# Antibody Fv design against a DUF6508 domain-containing protein

The site on the DUF6508 domain-containing protein of Pseudomonas akapageensis posed a problem of mixed chemistry. Hydrophobic side chains such as W57, M58 and F96 lay among charged ones such as D56, R66, R92 and R95, so a binder had to cover nonpolar surface without stranding the charges around it. All structures and binding outcomes here were predicted in silico, and none was measured.

Target sequence: MEKLPPLSDQALGYVLQFAPSAALLKQLGEDSPQWEEAMMVFQRVLYATRFMAPFDWMKAFSGSKRAEMEDASLLDTADIEQVRRLLIAHVRADRFCPGHLSSIIRDGYLDRALDRLRVLSVAP

Starting Fv: VH: QVQLQQSGAELARPGASVKLSCKATGYSFTNYSMQWVKQRPGQGMEWIGAISEFLGRTRYTQKFKGKATLTADKSSSTAFMQLRSLASEDSAVYYCARGDPGYDDSNLQYWGQGTTLTVSS VL: QAVVTQESALTTSPGETVTLTCRSSTGAIGEQHSVNWVQEKPDHLFTGLIGGTTNRVPGVPARFSGSLIGDKAALTITGAQTEDEAIYFCALIVSGVSVFGGGTKLTVL

Here is the predicted structure of the unmutated complex.
């Protein structure tokens, strides 16, 4: 499995700061201009910080591994690189099918992924 | 080696339908999306839509919803575009193109040779 | 809807560096737009050059590079060659669809 380019603590910090929550979606509503703006800002941050990186995510999640892409329970034991790979896959899926990212936010998937990243980024 | 071989030129009457094909070789068909593009003289390039067997989804630009239908046959590694209710403005060259929108958001890396559609009354 | 604008024509000479630009009516072009650059040669021969704003398609000569400059996307040809005479299109990914620019006709004299 190809390693992702390194991600700085500063870049991860920006991603965590601008990531919208399920609670925010519920408060604003998916159709609101404020939600649209929050999503545009989040996506800009993901690309500008290089959180988004090239890797063959369709190969990585093909065949029997396709279900792992959507299994939130796998986030609880994932390392930083695996959480990042899963998030990249979902962000890219949304680029093809707009609304996908909002859907996984509504389901709490992004919140759970970000909680895992926060745990993993705390220095001993 | 990625190759996209499109079907031959089509001549159709107004109101008819046509189904264009794009046969892919040199890669795993189900792991990539297929894009469709329309080119008319003086009108530039228009993206019609895409189909992804991996995601099980299709996407259309609003202008082409109801006009174009994208399908694929995994067993023959062939993508199809059906155009309905043909009119003179549908006369154009139509391309299929493949990219890797998953890997690095490239979606226009490899192109077919184009299929010319002429709609005449 | 987004309108993507390119220079209609540019002229350069063999060995010169030339930069083609791509601008969006919706504002600054960023990495999230994932710019693709495509070359059209005579008889409708299309070749992808750049995807993901900066990533050269395998087999494309190293003289082609993609970048962001200010609010625009750019395709730079460092040391243009006569065979680079072609029409060049940029395309942006906006809300899950691709939007093409009008194309730049590059002449190499």
């Amino acid at each position: 499995m190809e390693k992702l380019p390194p991600l700085s603590d500063q870049a991860l910090g920006y991603v965590l700061q601008f990531a919208p929550s399920a609670a925010l979606l519920k408060q604003l509503g998916e159709d609101s201009p404020q939600w649209e703006e929050a999503m545009m800002v989040f996506q800009r941050v993901l690309y500008a910080t290089r959180f988004m990186a090239p890797f063959d995510w369709m190969k990585a999640f093909s065949g029997s591994k396709r279900a792992e892409m959507e299994d939130a329970s796998l986030l609880d034991t994932a390392d930083i690189e695996q959480v990042r790979r899963l998030l990249i896959a979902h962000v890219r899926a949304d680029r093809f099918c707009p609304g996908h990212l909002s859907s996984i936010i509504r389901d709490g998937y992004l919140d759970r992924a970000l909680d895992r990243l926060r745990v993993l980024s705390v220095a001993p | 080696q990625v190759q996209l071989q499109q079907s031959g030129a089509e001549l159709a009457r107004p109101g008819a339908s046509v189904k264009l094909s794009c046969k892919a070789t040199g890669y795993s068909f189900t792991n990539y999306s297929m894009q469709w593009v329309k080119q008319r003289p003086g009108q530039g390039m228009e993206w019609i839509g895409a189909i992804s067997e991996f995601l099980g989804r299709t996407r259309y630009t609003q202008k082409f919803k109801g006009k174009a239908t994208l399908t694929a046959d995994k067993s023959s590694s062939t993508a199809f575009m059906q155009l309905r209710s043909l009119a003179s403005e549908d006369s154009a060259v139509y391309y299929c193109a493949r990219g890797d929108p998953g890997y690095d958001d490239s979606n226009l890396q490899y192109w077919g040779q184009g299929t010319t559609l002429t709609v005449s009354s | 809807q987004a309108v993507v604008t390119q220079e209609s024509a540019l002229t350069t000479s063999p060995g010169e560096t030339v930069t083609l630009t791509c601008r969006s009516s919706t504002g600054a072009i960023g990495e999230q737009h994932s710019v693709n650059w495509v070359q059209e040669k005579p008889d409708h021969l299309f070749t992808g050059l750049i995807g993901g704003t900066t990533n050269r398609v395998p087999g494309v000569p190293a003289r082609f590079s993609g970048s962001l400059i200010g609010d625009k996307a750019a395709l730079t040809i460092t040391g243009a060659q006569t065979e680079d005479e072609a029409i060049y299109f940029c395309a942006l990914i906006v809300s899950g669809v691709s939007v093409f620019g009008g194309g730049t006709k590059l002449t190499v004299l």

H: and L: mark the binder's heavy and light chains, and unprefixed residues belong to the target. Numbering runs sequentially along each chain. Each variant was built on and compared with the working design, the best one up to that point.

## CDR-H3 and the light-chain loops

With H:P101→M in CDR-H3, predicted affinity fell. The proline had only grazed R92, whereas methionine lay against M58 and F96 and made a backbone hydrogen bond to W57. However, neighbouring H:G102 lost its backbone bond to R92. The new contacts may not have repaid the disturbance to the loop, and proline stayed.

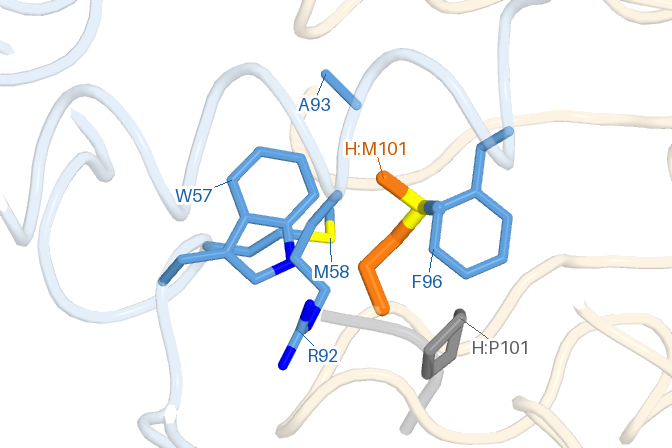
H:P101→M near W57, M58, R92 and F96, with the old side chain in gray, the new one in orange and target residues in blue. In every panel, a dashed line is a polar contact in that particular model; the text goes by what most predictions agree on, which may be fewer bonds.

The CDR-L1 variant L:Q32→S/L:H33→N was predicted to bind more weakly. Serine kept the glutamine's contact with Y47 and its backbone hydrogen bond to R95, but traded R44 for Q43. Asparagine lost the histidine's faint contact with R95. The smaller side chains probably covered less surface, though neither could be blamed alone, and both were dropped.

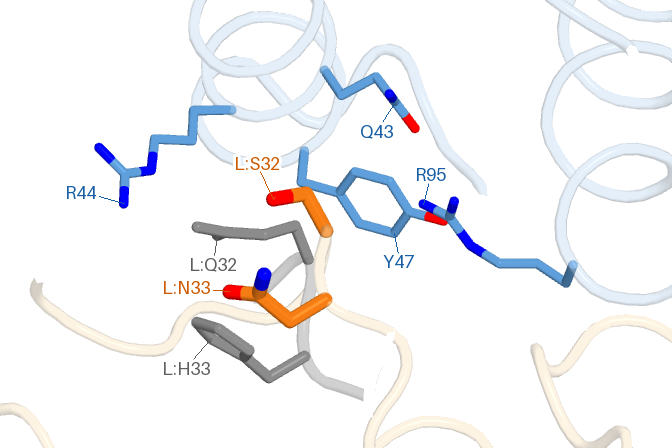
L:Q32→S/L:H33→N with Q43, R44, Y47 and R95.

L:G96→S in CDR-L3 raised predicted affinity and entered the working design. Glycine had brushed R95 and P98, and serine brushed P98, G99 and S102. Meanwhile H:G102 lost its bond to R92, and H:Y103 came away from P54 and F55. These contacts did not explain the gain, although serine may have steadied the loop, being less flexible than glycine.

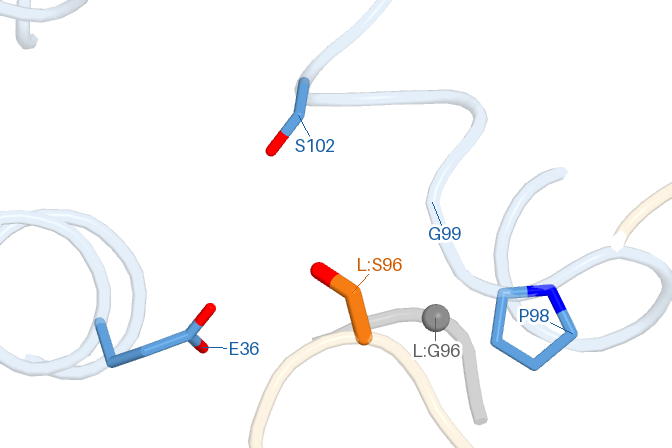
L:G96→S near P98, G99 and S102, with the old binder laid onto the new pose.

## The heavy-chain loops from D56 to E70

The variant carrying H:G56→R in CDR-H2 was predicted to bind more tightly. Glycine had made no stable contact, while arginine formed a salt bridge with E70, despite lying near the like charge of R66. H:E53 also gained a backbone hydrogen bond to R66, and H:R59 exchanged a bond to the P98 backbone for one to S103. The new ion pair plausibly outweighed the repulsion, and the replacement was kept.

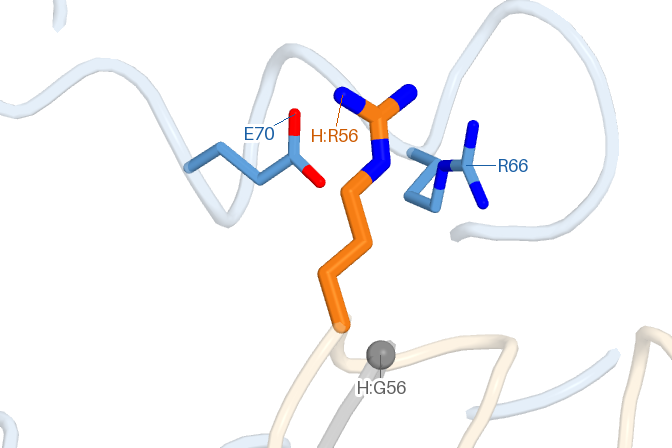
H:G56→R with R66 and E70.

Tried again on this background, H:P101→M left predicted affinity about level. Proline now rested against W57, M58 and F96, and methionine covered the same residues, while contacts elsewhere were both gained and lost. The longer side chain seemed to add nothing and was not adopted.

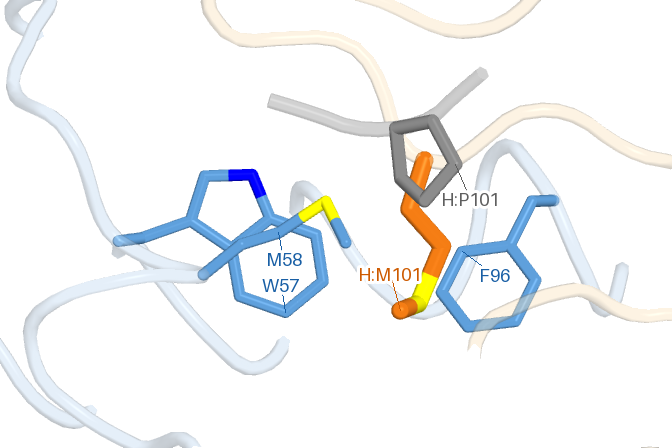
H:P101→M with W57, M58 and F96.

H:Y103→N in CDR-H3 made little difference to predicted binding. By this stage the tyrosine only skimmed D56 and R92, and asparagine found no lasting partner. The ring was apparently contributing little, and the working design stood.

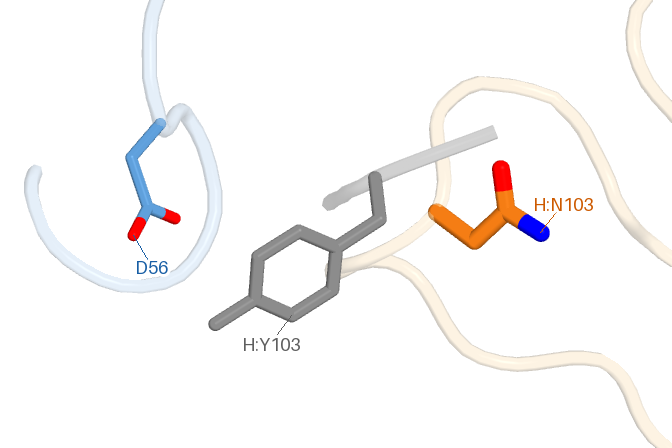
H:Y103→N beside D56.

With H:R56→W, predicted affinity fell sharply. Tryptophan lay against R66 and removed the like-charge pairing, but gave up the E70 salt bridge. The bond from H:E53 to R66 went too, as did the contacts of H:N31 with M58 and H:S52 with C97. Arginine was retained, and its advantage over both glycine and tryptophan suggested that charge mattered here more than bulk.

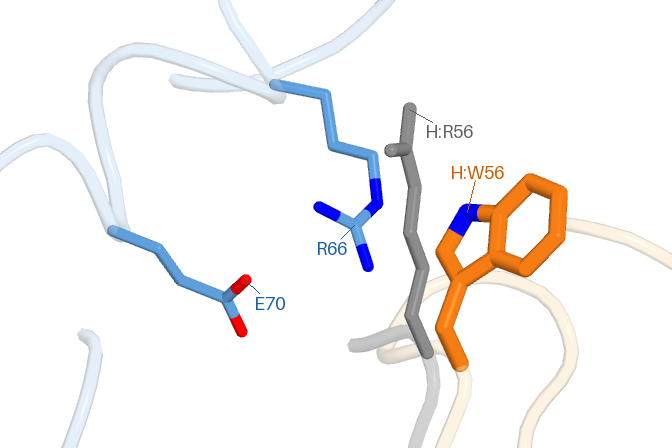
H:R56→W with R66 and E70.

Predicted affinity rose with H:Y103→N/H:N107→E, and both CDR-H3 replacements were carried forward. This time H:N103 settled against D56 and made a backbone hydrogen bond to R92. Glutamate stayed against R95 and F96 but lacked the old asparagine's bond to the R95 backbone. H:D105 shifted its packing from R92 and R95 to F96 and gained a hydrogen bond to W57. Since H:Y103→N alone had been neutral, the gain pointed to the glutamate or to the combination. Negative charge may have suited this arginine-rich patch, although H:E107 formed no salt bridge.

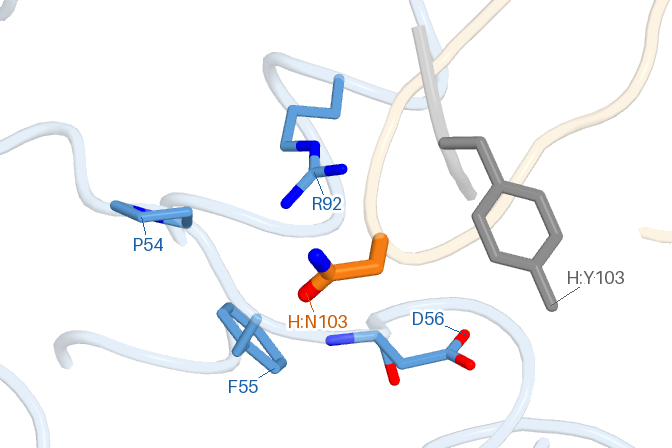
H:Y103→N with P54, F55, D56 and R92.

H:D100→F, also in CDR-H3, was predicted to bind about as tightly as the working design. Aspartate and phenylalanine alike made only glancing contact with F96, so the added ring apparently found nothing to stack on. Aspartate remained.

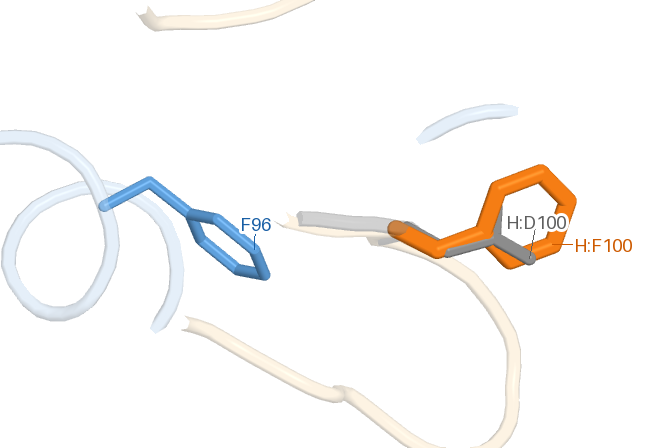
H:D100→F beside F96.

## The loops around R95 to S103

H:E53→L/H:E107→L, spanning CDR-H2 and CDR-H3, was predicted to bind much more weakly and was discarded. H:L53 lost the backbone hydrogen bond to R66, and H:L107 kept F96 but left R95. Hydrogen bonds gained elsewhere, including one from H:Q35 to the F96 backbone, did not compensate. Removing two acids near target arginines was a plausible cause, but their shares could not be separated.

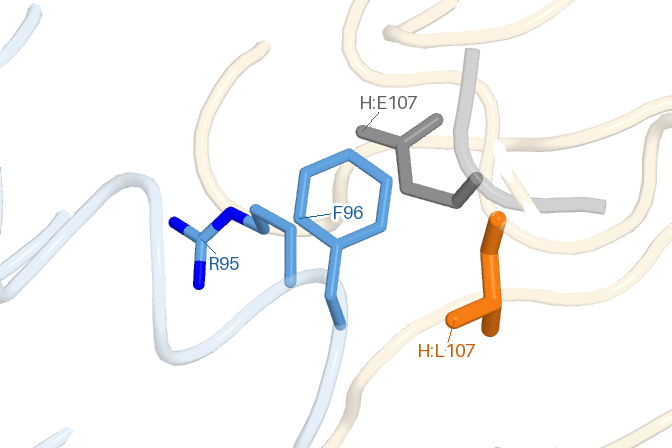
H:E107→L with R95 and F96.

Predicted affinity held steady with H:R57→T in CDR-H2. Arginine had lain along C97, H100 and S103, hydrogen bonding to the latter two, while threonine scarcely reached C97 and H100. The salt bridge from H:D105 to R95 and a bond from L:S96 to S102 also disappeared, and L:Q32 regained its backbone bond to R95. The contacts did not explain why so much loss cost so little. Arginine stayed.

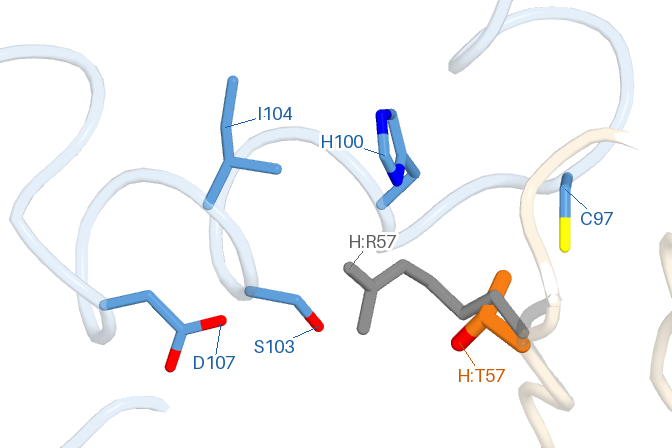
H:R57→T with C97, H100 and S103.

H:A50→G, at the base of CDR-H2, lowered predicted affinity. The alanine methyl had sat against C97, which glycine hardly reached, and H:R59 switched its hydrogen bond from S103 to the P98 backbone. Losing the methyl probably left a small gap or loosened the strand, so alanine was kept.

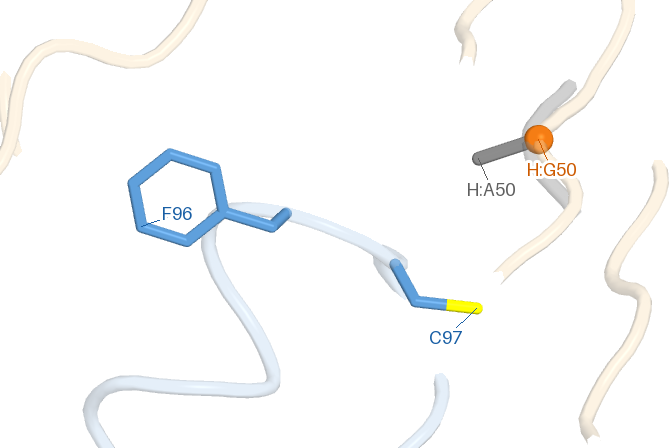
H:A50→G with F96 and C97.

A steep fall in predicted affinity followed H:L55→A/L:S98→D. The CDR-H2 leucine had nestled against A93 and H100, and the CDR-L3 serine had lightly touched P98. The variant could not be placed on the target with confidence, so its contacts were unknown. Lost hydrophobic packing, a new charge near P98, or both could have been responsible. Neither replacement was kept.

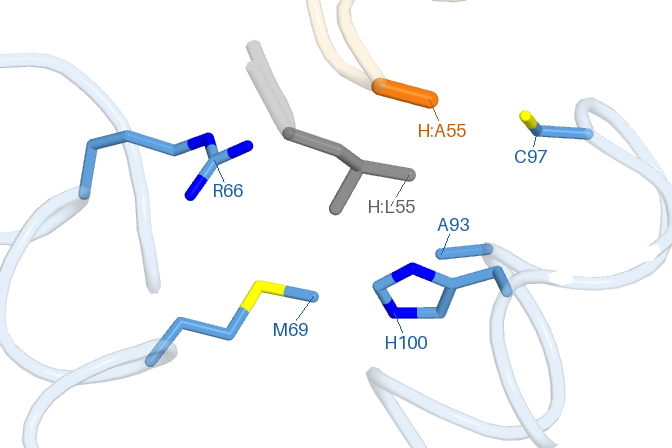
H:L55→A with R66, M69, A93, C97 and H100.

L:S34→T in CDR-L1 left predicted binding essentially unchanged. Both side chains rested against R95, and L:H33 picked up a contact with M40. The extra methyl seemed to fit without helping, and serine remained.

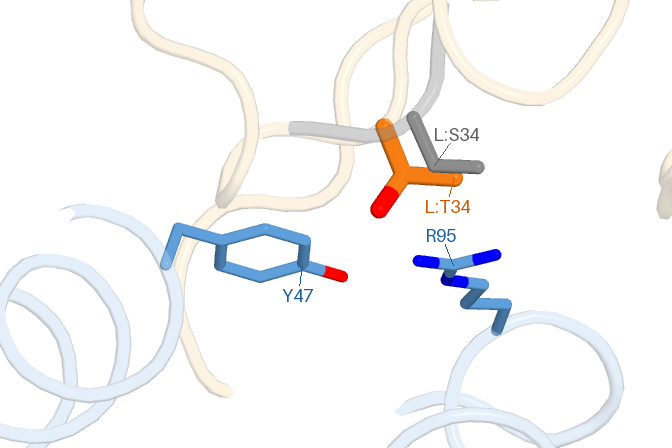
L:S34→T with Y47 and R95.

H:P101→L/L:S96→G was predicted to bind far more weakly and was rejected. Leucine kept M58 and F96 and made backbone hydrogen bonds to W57 and R92, but no longer packed against W57. Serine had by now bonded to the G99 backbone and to S102, whereas glycine only brushed R95, F96 and P98. The pose shifted, separating H:N31 from M58 and H:W47 from P98 and breaking the bond from H:S33 to the F96 backbone. The result fitted the earlier preference for serine, but leucine may have contributed too.

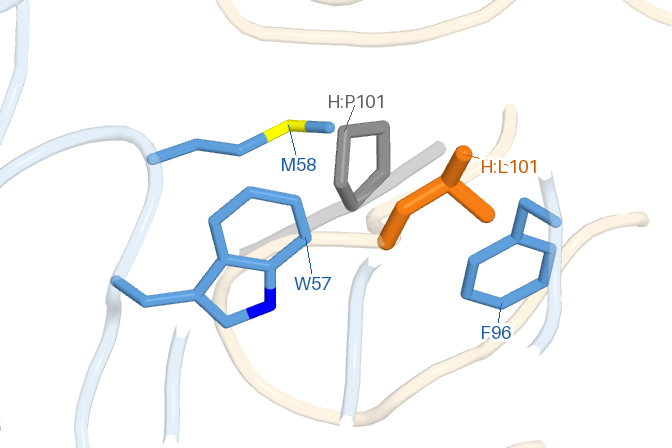
H:P101→L with W57, M58 and F96.

## The whole interface

The best design combined H:G56→R/H:Y103→N/H:N107→E/L:G96→S. It was predicted to bind far more tightly than the starting Fv, with a confidently modelled interface.

Final Fv: VH: QVQLQQSGAELARPGASVKLSCKATGYSFTNYSMQWVKQRPGQGMEWIGAISEFLRRTRYTQKFKGKATLTADKSSSTAFMQLRSLASEDSAVYYCARGDPGNDDSELQYWGQGTTLTVSS VL: QAVVTQESALTTSPGETVTLTCRSSTGAIGEQHSVNWVQEKPDHLFTGLIGGTTNRVPGVPARFSGSLIGDKAALTITGAQTEDEAIYFCALIVSSVSVFGGGTKLTVL

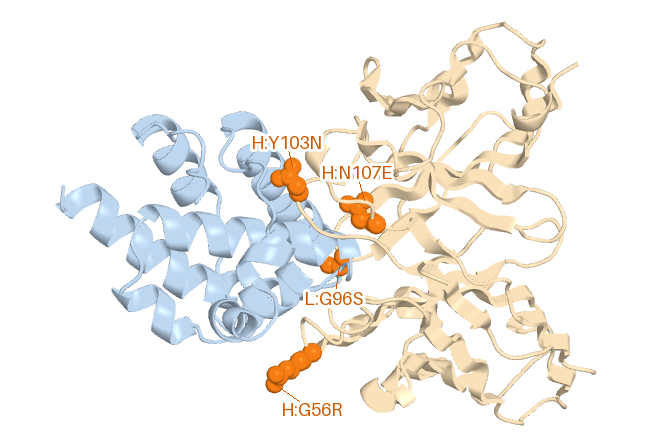
The final complex, with the target in pale blue, the binder in pale orange and side chains that differ from the start as orange spheres.

The predictions favored a nonpolar centre with matched charges around it. H:F54 covered W57, M58, F61 and M69, and H:L55 met A93 and H100, though neither was varied alone. H:A50 needed its methyl against C97. Proline suited H:101 against W57, M58 and F96, and larger side chains there never improved predicted binding.

The clearest preferences were for arginine at H:56, facing E70, and serine at L:96, beside G99 and S102. Glutamate at H:107, near R95, was favored in combination with H:N103. Salt bridges from H:D105 to R92 and R95, H:R59 to E30 and L:E31 to R50 completed the modelled interface, although those binder residues were never replaced.

The predictions argued against tryptophan at H:56 and against three paired changes: making H:E53 and H:E107 hydrophobic, shrinking L:Q32 and L:H33, and trimming H:L55 while adding an acid at L:98. H:57, H:100, H:103 and L:34 each tolerated the single replacement tried, and extra hydrophobic bulk brought no predicted gain anywhere it was added.